Scientist: This site on bacterial phosphoglycolate phosphatase mixes tyrosine rings with charged side chains, so a binder must cover greasy surface while satisfying polar groups that would otherwise face water. We start from a 71-residue minibinder.

The target sequence is: MDEFTFGKIKAVIFDFDGTLAVLNIDFNAMREEVLELIRGFGVEERSITQRYLLEMIDQVYPIVRKKSPARASEFYRRAHQILQRFELEAARRGRLIPGVKRTLRSLRQRGMKVGIITRNCEEAVRKVFPAVDRFCDVFISRDGVRRVKPHPDHLSSAMKALDVSGEEAVMVGDHPIDIQAGKKVGMKTIGVLTGRTKREEFEGAGADYVLREASEIFELLEQPRQWDDENIGDVEI

The starting binder is: GLTVDTAMSLVVQAPGSDEATIRKLADEVLAQAKSADEAIRILKEVRELLGPSTFRGKLATAVIREIERRQ

Structure prediction before any mutation:
């Protein structure tokens, strides 16, 4: 079993919701409203193969257009308005997880590049974390990329902006999507337990490590066995 | 002719936002429009429907600017 080695890591990329912040988006209610909208436009739920809402909207849009060409732009607008409404409502009560600012600052003080990516809209993130640009080297919301994680566009855009390869970066997130995304671009992946995902789900998705919270990455990065030739061996977790 | 629906479909389904894509979208929109003024008016409506700050709203803005540059 190969030990995880941080010696070549130059960047840490974090998801936002459930990783750096608590927003508690009412996902079930949001999903039900989108499905109700889809049904109202004459599309049967059984014809939908995408499980995530953004991808589902993109799947349904051309279906609506074929059936009701005059109404397709209304469907697209209303579907995205539902998402934004739930996201902005959650952001009003959202907060950073304690220690996040210190963790991000400490990583950068060590010479690590810090990225933040999210499926959430930019406005929601900035409402919770107005100073976000001061704590990372790149921030890419869903508004800054054509296709969000787990599609490789998202992390590839971050890697380009940070000038790092997949082998030089780690992806940290609270959802199996984050593990999938990191693996697709050759990154090491770290699951955090501050969202709804259980350790077993991260292990099943093939995460390289599971931490209780994002702040523990600083402790992992400081372990002597992982960083250079003078630190023989790597930590086992 | 060009409609909000047809213009929106072109923007939503575009493969990216590089200069070649922007020029191709401008060509396609202008080919269906009665005039550059009509094309710009319809794309501004598409931009508002998509949200000006979104990826696709920004693409609509870029296509508007390309058409304006050609005038």

What does Arg56Asn, in the binder's fourth helix, do?

Colleague: Every structure and effect on binding here is computed, not measured. Arg56Asn is predicted to be helpful and becomes the running best. The arginine forms a salt bridge with target Asp58 but sits near the target's positive Arg146. Asparagine gives up that bridge, keeps a hydrogen bond to target Tyr76 and adds one to Arg146, as does the backbone of binder Val11. Relief of charge repulsion is a plausible reason.

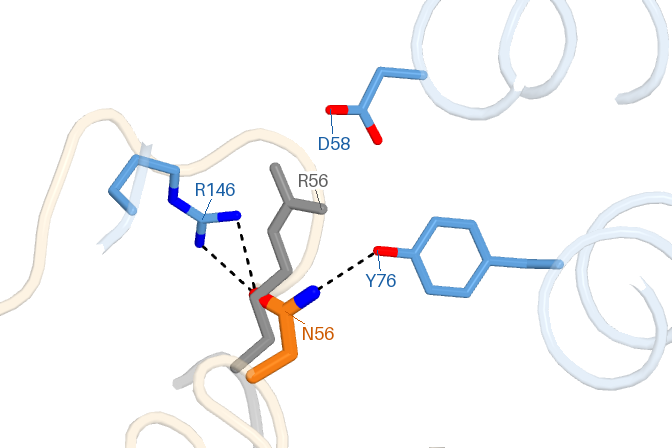
Arg56Asn beside target Asp58, Tyr76 and Arg146, with the old side chain gray, the new one orange and target residues blue. Throughout, dashed lines are the polar contacts of just the one model drawn; a bond that most other predictions lack is treated as absent in the text.

Scientist: And Phe55Val, next door?

Colleague: That is predicted to be very harmful. The phenylalanine lies against target Asp143, Val145 and Arg146, with a backbone-to-backbone hydrogen bond to Asp143. The variant cannot be placed reliably, perhaps because valine is too short to cover this stretch.

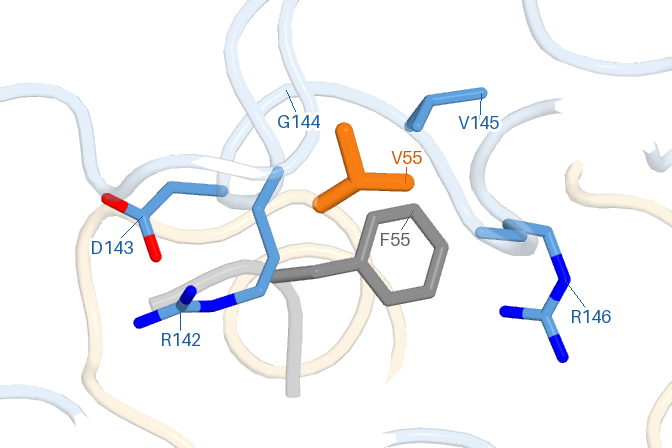
Phe55Val with the target segment from Arg142 to Arg146.

Scientist: What about Met8Phe in the first helix?

Colleague: It is predicted to be helpful and is carried forward. Methionine rests against target Ser73 and Tyr76; phenylalanine also reaches target Tyr61, which binder Gln13 now touches too. A broad, rigid ring probably fits these tyrosines better.

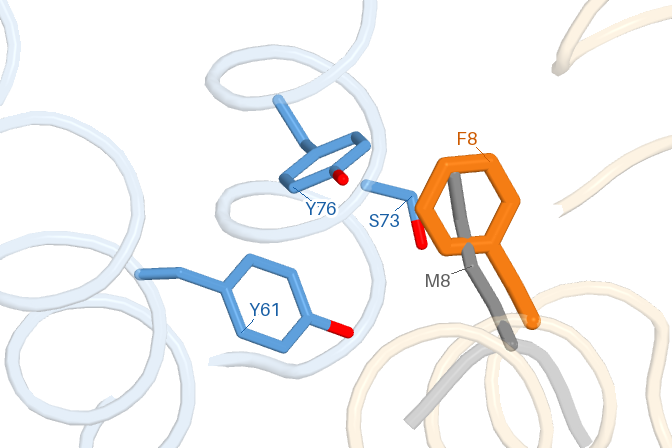
Met8Phe with target Tyr61, Ser73 and Tyr76.

Scientist: How does Thr54Arg fare, in the loop before the fourth helix?

Colleague: The prediction is that it is strongly harmful. Threonine only grazes target Asp143, and arginine settles against it. However, binder Phe55 loses its packing there, and binder Leu50 and Asn56 lose contact with target Tyr76. Accommodating the long side chain seems to disturb its neighbours.

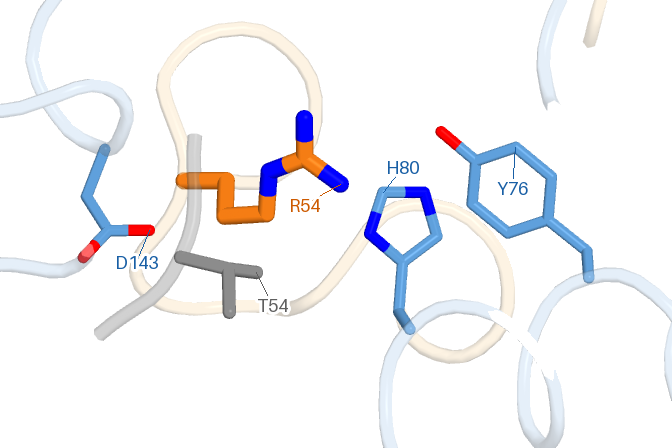
Thr54Arg with target Tyr76, His80 and Asp143.

Scientist: And Glu48Asp in the third helix?

Colleague: It is predicted to be harmless but brings no gain, so Glu48 stays. Neither acid makes lasting contact with the target.

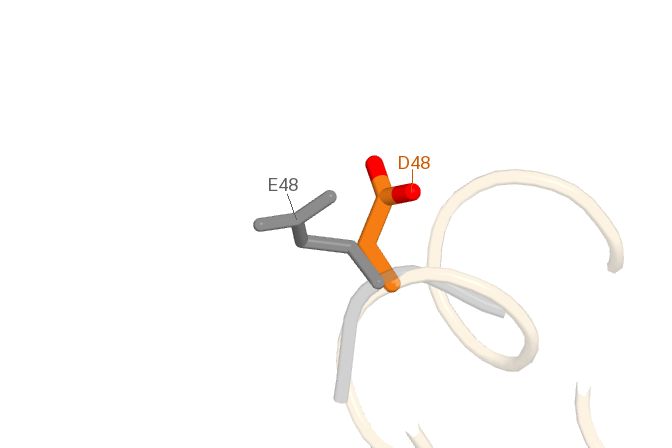
Glu48Asp, with no target residue near enough to draw.

Scientist: What does Ser9His do in the first helix?

Colleague: This too is predicted to be harmless. Serine hydrogen-bonds to target Tyr61 and leans on target Arg65. Histidine does both and adds a hydrogen bond to Arg65, without evident benefit. The running best stands.

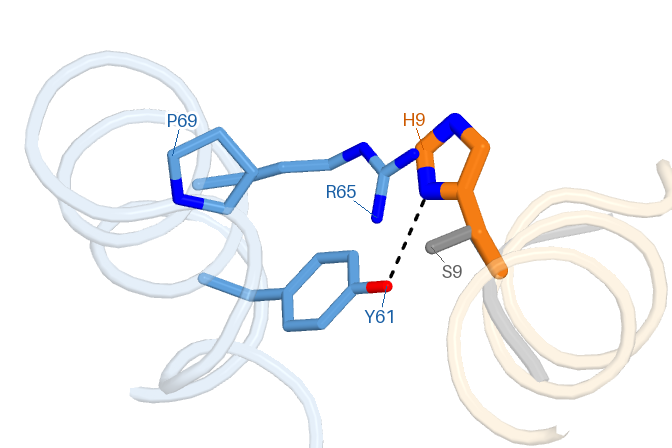
Ser9His with target Tyr61, Arg65 and Pro69.

Scientist: What about Asp5Ile+Ser9Trp+Thr54Arg, spanning the first helix and the loop?

Colleague: Together they are predicted to be very harmful. Isoleucine keeps aspartate's packing against target Pro69 and Ala70 but loses its hydrogen bond to target Ser73. Tryptophan trades serine's hydrogen bond to target Tyr61 for packing, and arginine meets target His80. Binder Gln13 also leaves Tyr61. Thr54Arg is a suspect, given its effect alone, but the others may contribute.

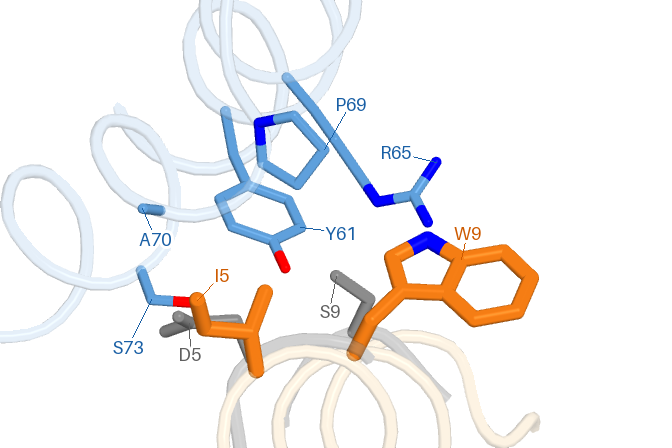
Asp5Ile+Ser9Trp with target Tyr61, Arg65, Pro69, Ala70 and Ser73.

Scientist: And Val12Glu+Gln13Ile+Thr54Lys, in the same regions?

Colleague: That variant is predicted to be severely harmful, and its placement is uncertain. In the running best, Val12 lies against target Tyr61 and Tyr76, and Gln13 against Tyr61. Burying glutamate's charge there could be costly, though its effect cannot be separated from the other changes.

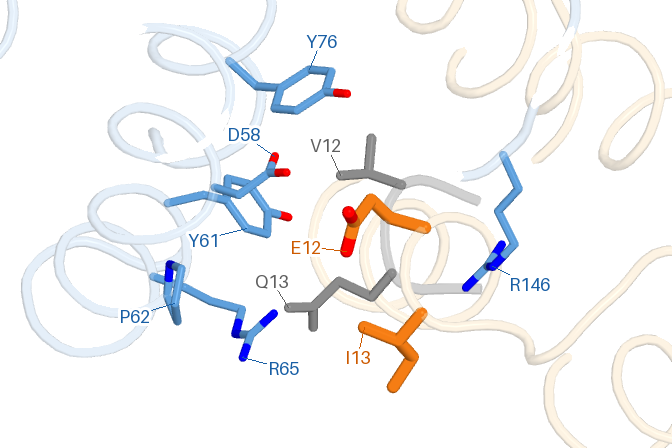
Val12Glu+Gln13Ile with target residues including Tyr61, Tyr76 and Arg146.

Scientist: What happens with Phe8Gln+Thr54Arg+Phe55His?

Colleague: The set is predicted to be highly harmful, with no dependable arrangement of the complex. The rings facing the target's tyrosines and its Val145 loop both become more polar, which may weaken packing. Thr54Arg is also present, so no single change takes the blame.

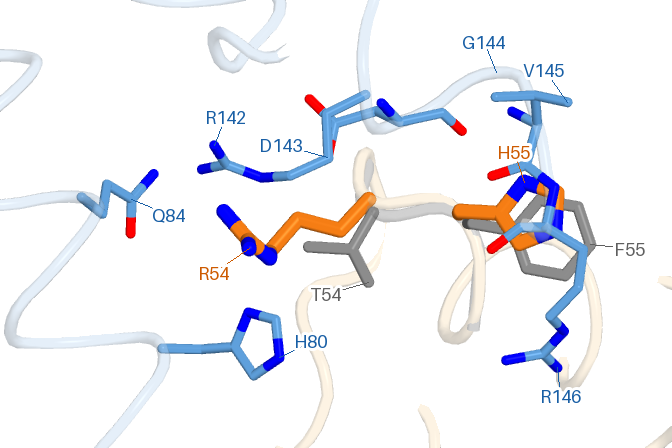
Phe55His+Thr54Arg, laid onto the earlier design's pose, with target His80, Gln84 and Arg142 to Arg146.

Scientist: How about Ser9Asp?

Colleague: Harmless, by prediction, and it is not kept. Aspartate preserves serine's contacts with target Tyr61 and Arg65 and adds a salt bridge to Arg65. The attraction may only repay the cost of stripping water from the charges.

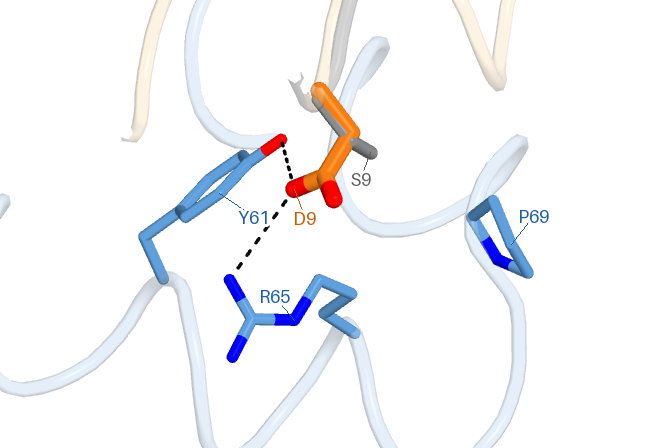
Ser9Asp with target Tyr61, Arg65 and Pro69.

Scientist: And Phe8Ser?

Colleague: Serine is predicted to be harmful. It merely brushes target Arg65 and Ser73, giving up the ring's packing against target Tyr61 and Tyr76. Binder Val12 loses Tyr76, Gln13 loses Tyr61, and Phe55 loses its backbone bond to target Asp143. New contacts arise elsewhere without compensating, which suggests the ring helps seat the whole binder.

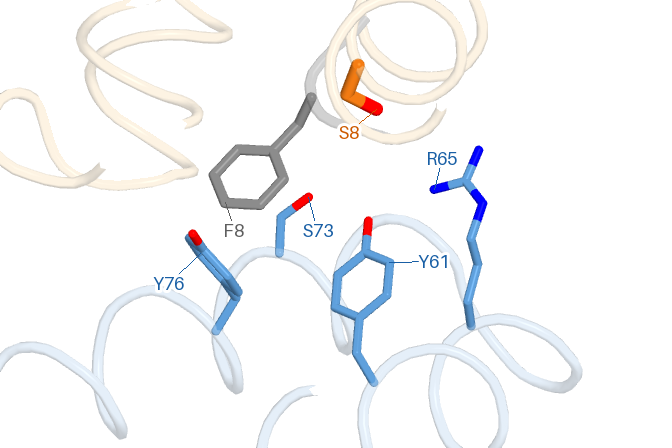
Phe8Ser with target Tyr61, Arg65, Ser73 and Tyr76.

Scientist: What of Thr6Asp+Ser9Gly+Ala39Gly, in the first and third helices?

Colleague: This combination is predicted to be helpful and becomes the running best. Binder Thr6 has no stable contact, whereas Asp6 forms a salt bridge with target Arg65. Gly9 gives up serine's hydrogen bond and only skims target Tyr61 and Arg65, while position 39 has no lasting contact either way. The new bridge may explain the gain, but no variant isolates it.

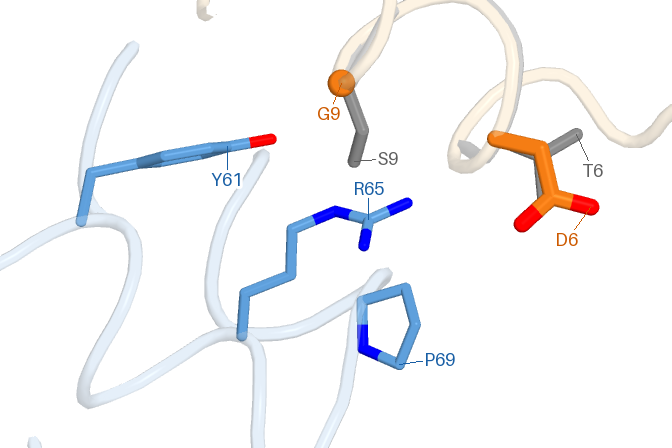
Ser9Gly+Thr6Asp with target Tyr61, Arg65 and Pro69.

Scientist: What does Lys58Arg do in the fourth helix?

Colleague: It is predicted to be harmless. Lysine's hydrogen bond to the backbone of target Asp143 gives way to a salt bridge with target Glu122, apparently an even trade. Lys58 stays.

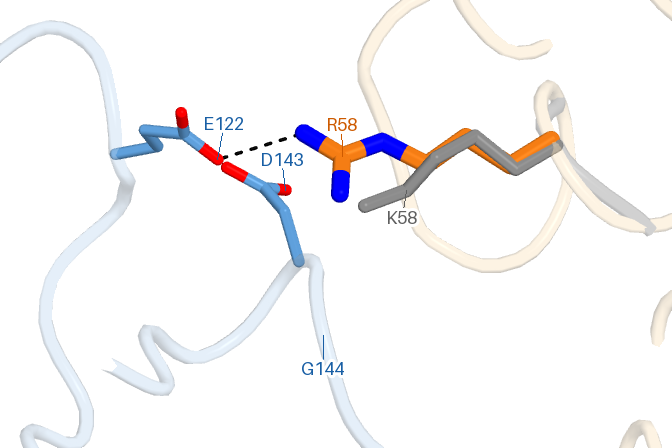
Lys58Arg with target Glu122, Asp143 and Gly144.

Scientist: And Phe8Leu+Gly16Lys+Leu59Lys, across the first helix, the following loop and the fourth helix?

Colleague: Those changes are predicted to be very harmful, leaving no trustworthy model of the complex. Binder Gly16 and Leu59 both sit at the fringe of target Arg146, so lysines might repel it. Leucine also removes the ring facing the target's tyrosines. Either effect, or both, could matter.

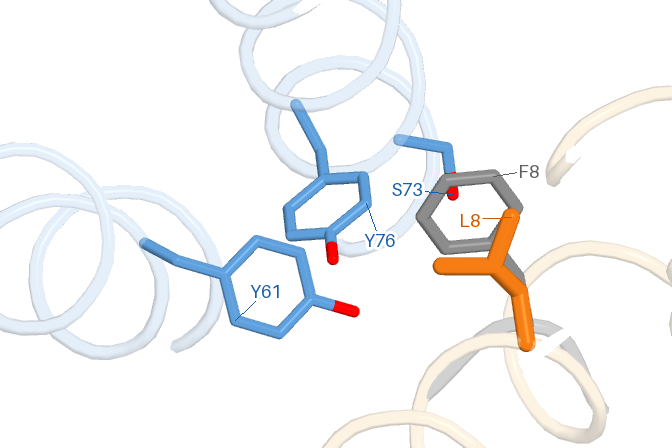
Phe8Leu with target Tyr61, Ser73 and Tyr76.

Scientist: How does Ser53His fare, in the loop before the fourth helix?

Colleague: Histidine is predicted to be harmless there, and the running best is unchanged. Like serine, it makes only glancing contact with target Asp143.

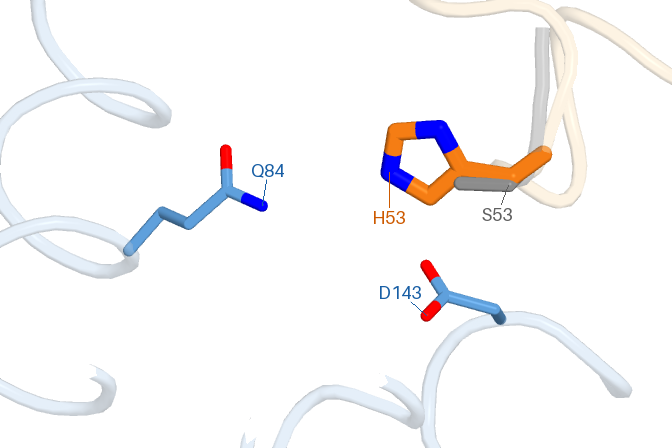
Ser53His with target Gln84 and Asp143.

Scientist: Which design is best overall?

Colleague: The one carrying Thr6Asp+Met8Phe+Ser9Gly+Ala39Gly+Arg56Asn. It is predicted to bind far better than the start, with a confidently modelled interface.

Its sequence is: GLTVDDAFGLVVQAPGSDEATIRKLADEVLAQAKSADEGIRILKEVRELLGPSTFNGKLATAVIREIERRQ

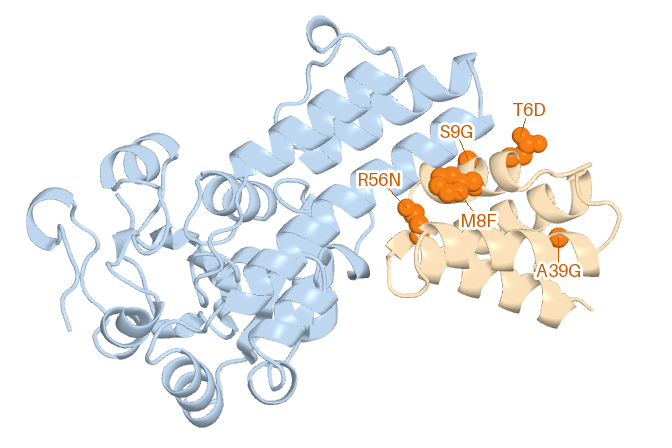
The final complex, with the target pale blue, the binder pale orange and side chains that differ from the start as orange spheres.

Scientist: So what does this target want from a binder?

Colleague: The predictions favor phenylalanine at binder position 8, against target Tyr61, Ser73 and Tyr76, and at 55, against target Asp143, Val145 and Arg146. Nonpolar binder Val12 and Leu50 complete the packing around Tyr76. Near target Arg146 they favor neutral hydrogen-bonding partners: binder Asn56 and the backbone of Val11, Val12 and Ala14. Binder Asp6, facing target Arg65, is favored as part of its combination, while positions 9, 48, 53 and 58 tolerate the single changes tried.

They argue against small side chains at binder positions 8 and 55, arginine at 54 and, more tentatively, positive charge near target Arg146 or an acid at binder position 12. An added contact need not improve predicted binding, so weigh it against what the rest of the interface loses.